The starting design is a 63-residue minibinder that lays its first helix across the ubiquitin-like protein ATG12 from flowering plants, with its second helix touching the edge of the site.

Target sequence: MAAKSPNSARKVVVHLRATGDAPILKQAKFKILGTDKFAKVIDFLRRQLHRDTLFVYVNSAFSPNPDESVIDLYDNFGFDGKLVVNYACSMAWG

Starting binder sequence: SNMRKFLLRERIRILKEQYEDVLEIIFKFMMGGGVPQSIIEKLQALSRALDAMIQETKRELNQ

Co-folded model of the target and the binder:
Amino acid sequence: MAAKSPNSARKVVVHLRATGDAPILKQAKFKILGTDKFAKVIDFLRRQLHRDTLFVYVNSAFSPNPDESVIDLYDNFGFDGKLVVNYACSMAWG
Amino acid sequence: SNMRKFLLRERIRILKEQYEDVLEIIFKFMMGGGVPQSIIEKLQALSRALDAMIQETKRELNQ
Repeated sequence: MAAKSPNSARKVVVHLRATGDAPILKQAKFKILGTDKFAKVIDFLRRQLHRDTLFVYVNSAFSPNPDESVIDLYDNFGFDGKLVVNYACSMAWG
Repeated sequence: SNMRKFLLRERIRILKEQYEDVLEIIFKFMMGGGVPQSIIEKLQALSRALDAMIQETKRELNQ
């Protein structure tokens, strides 16, 4: 089918995964507009965790620029409609 | 039968649509403010129930 709708209509399920000593969220999956900036995911995490120290990354260690759109991140790192985003409250390994 | 598998697949598709709609609503409410936490908690419970129904239907499909 020809692409008639703009990329701004695309939505992404984000799966927030706790790493290290970060608390596990009661609700770890969310669907957001692809045009939303990654900063919005970071802001959500800050509100839920009440932590000033927060590290957020995709794959093993890539920390996206907060100004990057979620759909661009999905296109590079997502699969089957889902983008996995890891978070940690410290850089402690282990 | 093929009809049984078709109906189970359609059930999964419909449930996933509902599940993802609830996920979108949860995010909007949590980020927008002004929604009582008790309402947000009910939506979170609904999302868990929808996910459970999806997983059970997937198990049934694979039987």

On the binder's first helix, E20 and E24 form salt bridges with target K31 and K11, respectively. Binder L23, I26, F27, M30 and M31 make a nonpolar face that runs from the target's strands, around V13 and F30, to its helix, around F44. From the second helix, binder Q44 rests against target Q27. All structures and outcomes here are computed predictions, and none has been checked by experiment. Each variant is compared with its parent, the best design up to that point.

Which better describes the R48Q variant: a stronger binder than the parent, or a weaker one?

Prediction: A stronger binder. Neither arginine nor glutamine at this second-helix position keeps a contact with the target, although binder M30 gains a backbone hydrogen bond to target R47. Shedding a positive charge may help against a site rich in lysines, but the local contacts do not explain the gain. R48Q is carried forward.

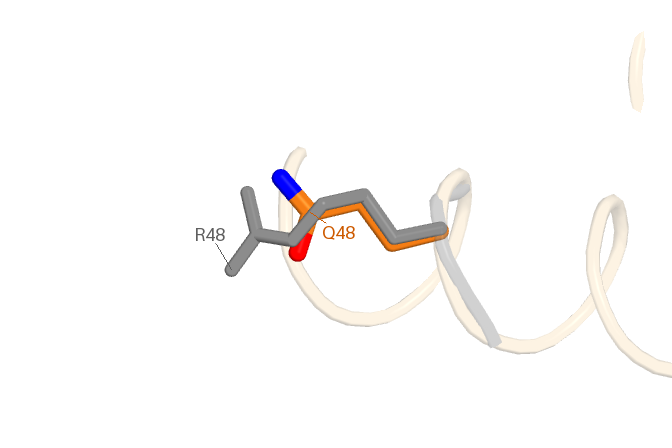
Close-up of R48Q, with no target residue near enough to draw; in the close-ups, the old side chain is gray, the new one orange and any target residues blue. Only one of the repeated predictions is pictured each time, with dashes for its possible hydrogen bonds; some don't hold up in repeat predictions, and the text doesn't count them.

Is A49K a neutral change as far as binding goes?

Prediction: Yes, about neutral. Binder position 49, also on the second helix, has no lasting contact with the target as either alanine or lysine. An added positive charge is apparently tolerated here, and the parent stays as it is.

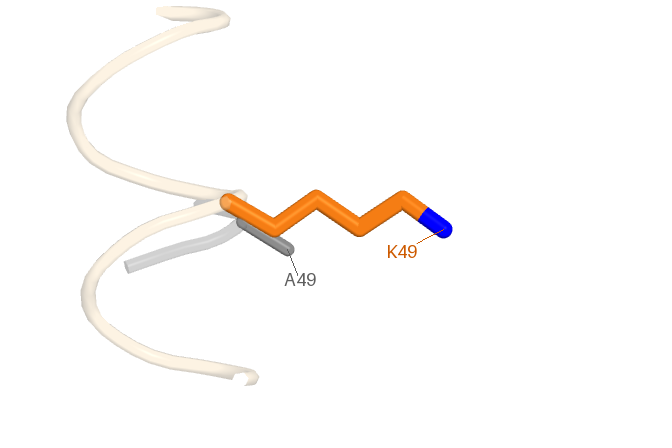
Close-up of A49K, with no target residue near enough to draw.

After the E20Y change, does binding to the target go down?

Prediction: Yes, it goes down a long way. Tyrosine still lies against target V13 and K31, but it cannot form the glutamate's salt bridge. Binder D21 pairs with K31 instead, while the hydrogen bonds from binder M30 to target R47 and from binder Q44 to target Q27 disappear. The substitute pairing seems a poor replacement, and E20 stays.

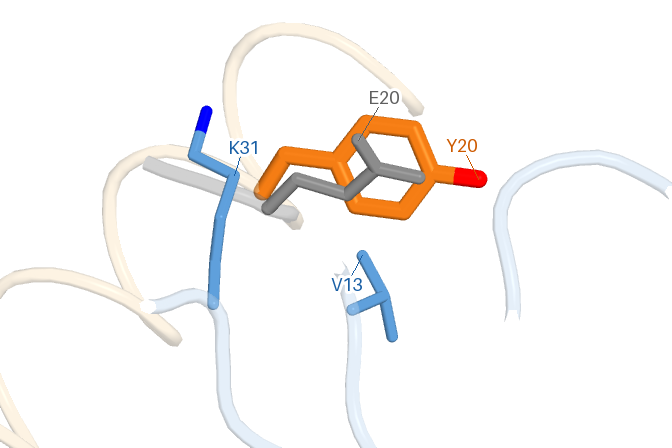
Close-up of E20Y with target V13 and K31.

Does E20K reduce the binder's affinity for the target?

Prediction: Yes, modelled affinity falls sharply. The contacts with target V13 and K31 survive, but a positive side chain now sits beside that lysine. Binder D21 again takes over the salt bridge, and the same hydrogen bonds are lost. Since both an aromatic and a basic replacement fare badly, the negative charge is probably what matters at position 20.

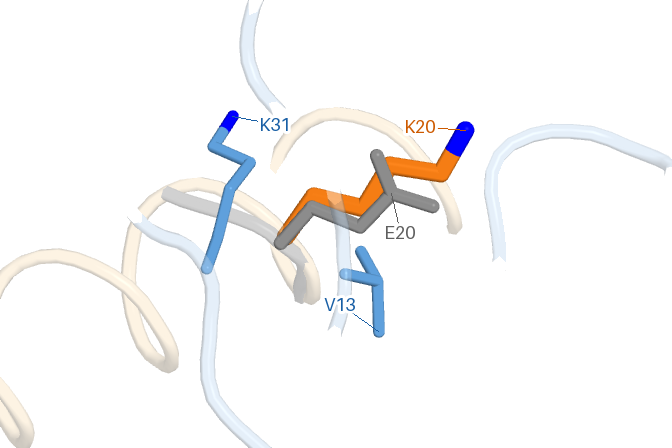
Close-up of E20K with target V13 and K31.

Is F27K deleterious to binding of the target?

Prediction: Yes, severely. In the parent, binder F27 sits between the target's strand and helix, against F30, I32, K40 and F44. The lysine variant cannot be placed on the target with any confidence, so its contacts are unknown. A charged group would plausibly be costly to bury in this largely nonpolar patch, and F27 is retained.

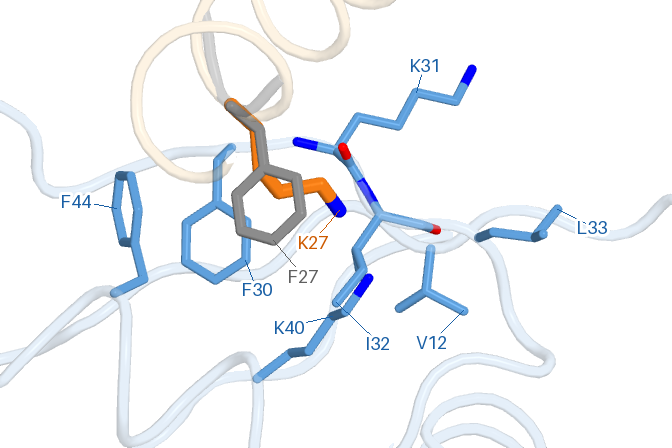
Close-up of F27K, laid onto the parent's pose, with target V12, F30, K31, I32, L33, K40 and F44.

What effect does G32D have on how well the binder recognises the target?

Prediction: Recognition suffers. Neither residue at this first-helix position holds a target contact, yet binder M30 loses touch with target Q27, and binder Q44 loses its hydrogen bond there. G32 begins a run of glycines that may help the chain turn, so aspartate could disturb the backbone, though the contacts do not establish this. The glycine stays.

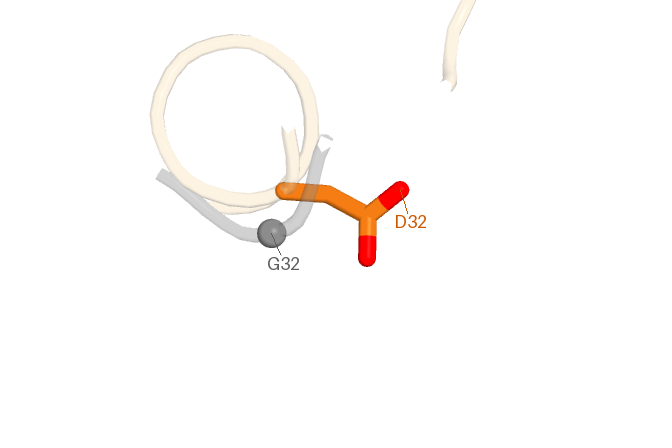
Close-up of G32D, with no target residue near enough to draw.

Is the M31Q variant a stronger binder than the parent, or a weaker one?

Prediction: A weaker one. Binder M31 lies along the target helix, against D43, F44 and R47. Glutamine keeps the backbone hydrogen bond to R47 but gives up that packing. The side chains are similar in length, which suggests that methionine's nonpolar character is what suits this surface. The change is dropped.

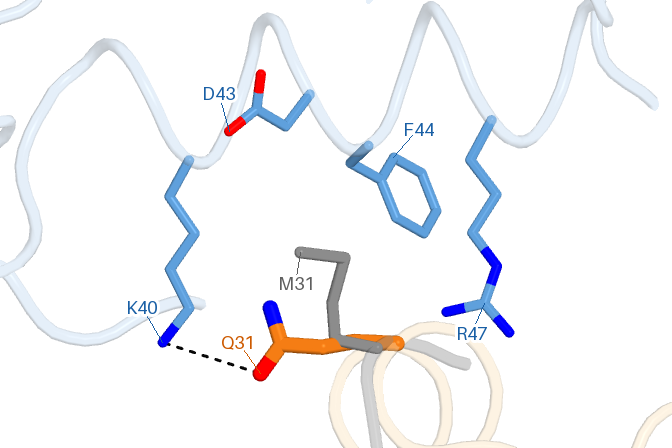
Close-up of M31Q with target K40, D43, F44 and R47.

As far as binding goes, is F27G a neutral change?

Prediction: No, it is highly detrimental. Glycine only grazes target F30, K31 and I32 and no longer reaches K40 or F44. Binder L23 picks up a backbone hydrogen bond with target K31, which does not make up the loss. Taken with F27K, this suggests that position 27 needs nonpolar bulk, and that simply avoiding charge is not enough.

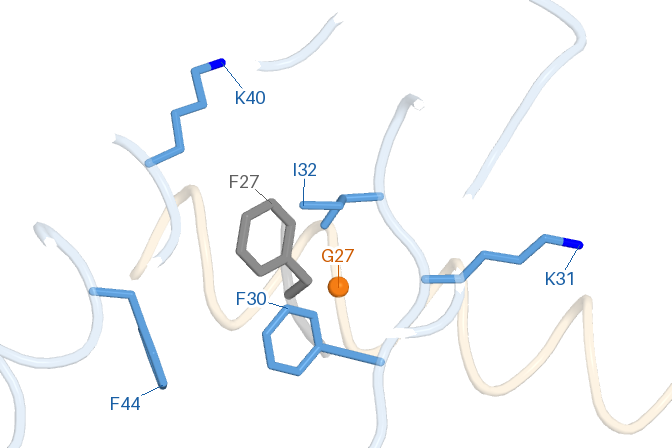
Close-up of F27G with target F30, K31, I32, K40 and F44.

Does binding go down once I26Q is introduced?

Prediction: Yes, it goes down. Like isoleucine, glutamine leans on target Q27, and it even adds a hydrogen bond. However, binder Q44 loses its own bond to Q27, and binder M30 loses its hold on target R47 and Q48. The new hydrogen bond may come at the expense of a better arrangement, and I26 stays.

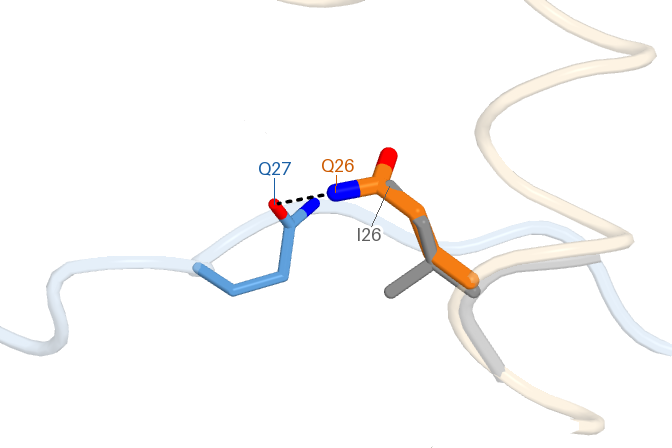
Close-up of I26Q with target Q27.

Does E24R lower the binder's affinity for the target?

Prediction: Yes, affinity is expected to drop steeply. Binder E24 sits against target K11 and K31 and forms a salt bridge with K11. No reliable arrangement of the complex emerges for the arginine variant. Repulsion from those lysines is a likely cause, and the parent keeps its glutamate.

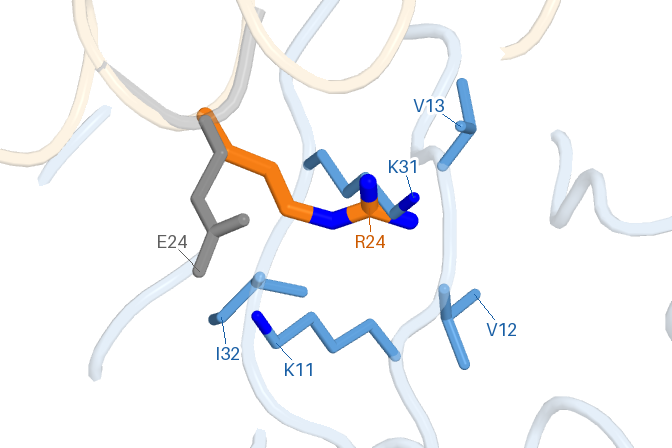
Close-up of E24R, laid onto the parent's pose, with target K11, V12, V13, K31 and I32.

Is S47E harmful to binding of the target?

Prediction: No, it is advantageous. Serine at this second-helix position makes no persistent contact, whereas the longer glutamate reaches target Q27 and forms a hydrogen bond. Its negative charge may also suit nearby target K29, although no salt bridge appears. S47E is carried forward, making R48Q/S47E the parent.

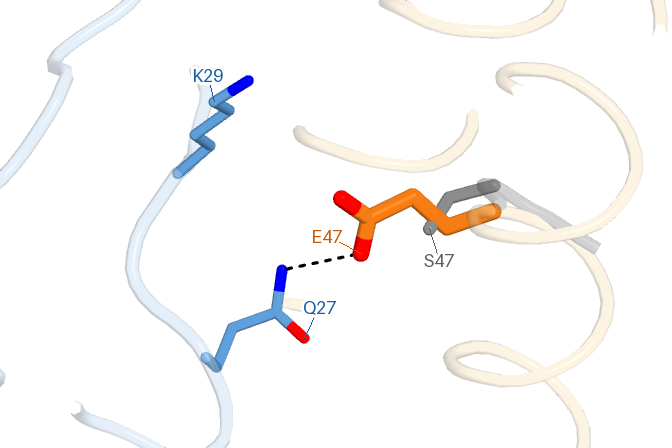
Close-up of S47E with target Q27 and K29.

How does I26T affect the binder's recognition of the target?

Prediction: Recognition suffers greatly. The smaller threonine only brushes target Q27, where isoleucine fits against it. New contacts from binder L23 to target V13 and from binder Q44 to target K26 do not compensate. With both polar replacements faring worse, position 26 appears to favor a sizeable nonpolar side chain.

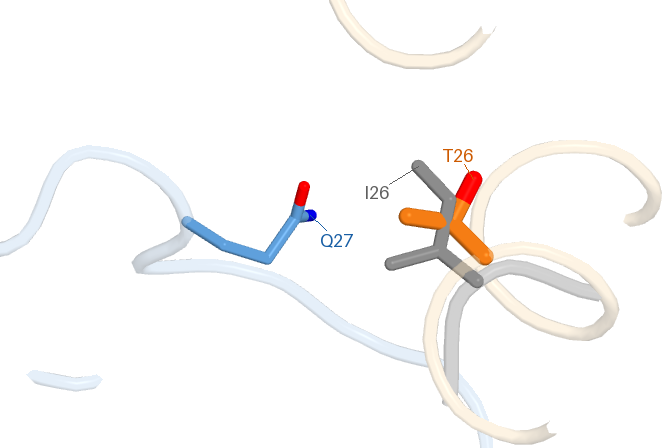
Close-up of I26T with target Q27.

Which describes the E47K variant better: a stronger binder than the parent, or a weaker one?

Prediction: A much weaker one. Lysine also forms a hydrogen bond with target Q27, so the contacts alone do not account for the drop. Charge offers the likelier explanation, since a positive side chain replaces a negative one near target K29. E47 stays.

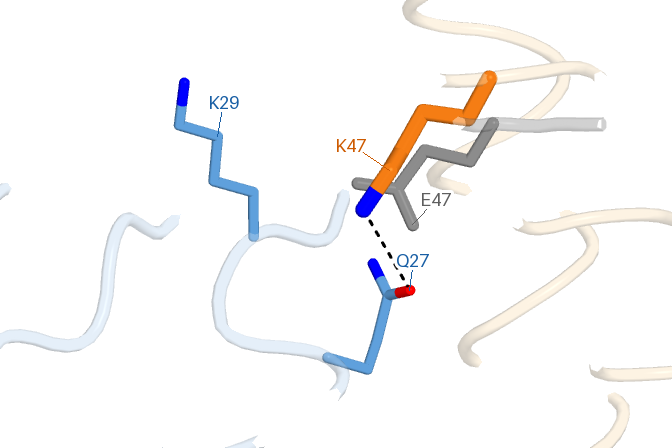
Close-up of E47K with target Q27 and K29.

Is E47N neutral for binding?

Prediction: No, it is detrimental, though less so than E47K. Asparagine is shorter than glutamate and uncharged, and like the original serine it does not stay in touch with target Q27. The series suggests that both reach and negative charge count at binder position 47, and the parent is unchanged.

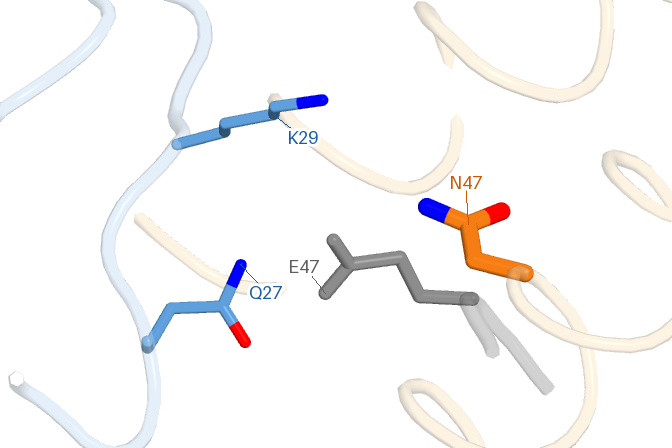
Close-up of E47N with target Q27 and K29.

After the K16Q change, does binding to the target fall?

Prediction: No, it stays about level. Neither lysine nor glutamine at this first-helix position engages the target consistently. Removing a positive charge from the binder is therefore not a dependable gain, and the change is not kept.

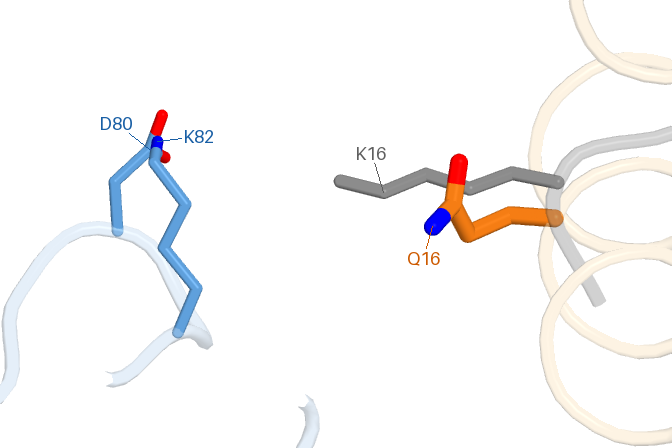
Close-up of K16Q with target D80 and K82.

Does Q44K reduce affinity for the target?

Prediction: Yes, computed affinity decreases greatly. The hydrogen bond from binder Q44 to target Q27 is lost, and lysine makes only glancing contact with target K26 and Q27. Binder L23 gains contacts with target V13 and K31, but the lost bond and a like charge beside target K26 probably outweigh them. Q44 stays.

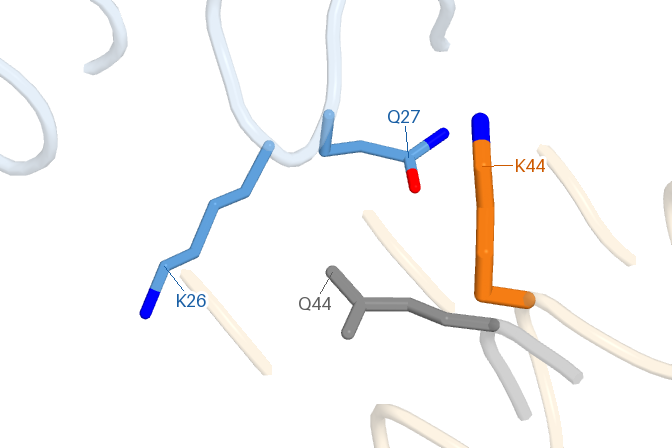
Close-up of Q44K with target K26 and Q27.

The best design overall is R48Q/S47E. It is predicted to bind far better than the starting design, and its interface is modelled with confidence.

Final binder sequence: SNMRKFLLRERIRILKEQYEDVLEIIFKFMMGGGVPQSIIEKLQALEQALDAMIQETKRELNQ

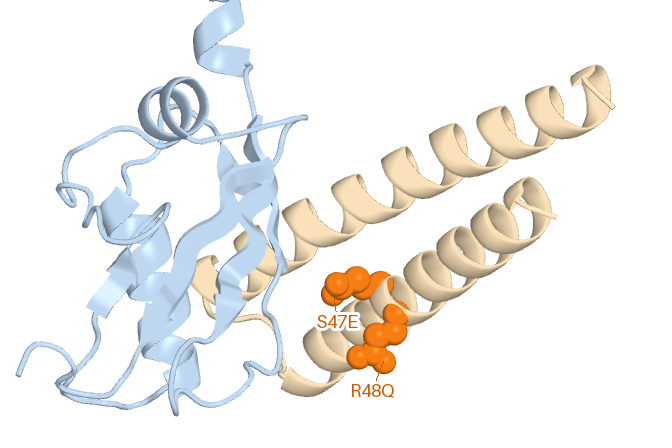
The whole final complex, with the target pale blue, the binder pale orange and the side chains changed by R48Q/S47E as orange spheres.

Against this target, the predictions favor a nonpolar core flanked by acidic and polar side chains. At the center, binder F27 supplies a large ring for target F30, I32, K40 and F44. Beside it, I26 and M31 do better than their polar replacements. Binder L23 and M30 complete this face, though neither is varied here.

On one flank, the predictions favor glutamates at binder positions 20 and 24, paired with target K31 and K11. On the other, they favor Q44 and E47, both hydrogen bonded to target Q27, and glutamine over arginine at position 48. Binder E41 also forms a salt bridge with target K26 in the final model, although no variant isolates its contribution.

The changes to avoid are positive charges at binder positions 20, 24, 27, 44 and 47, smaller or more polar residues in the core, and aspartate in place of G32. Charge appears to matter most where the binder faces the target's lysines, since the changes at binder positions 16 and 49 leave predicted binding about the same.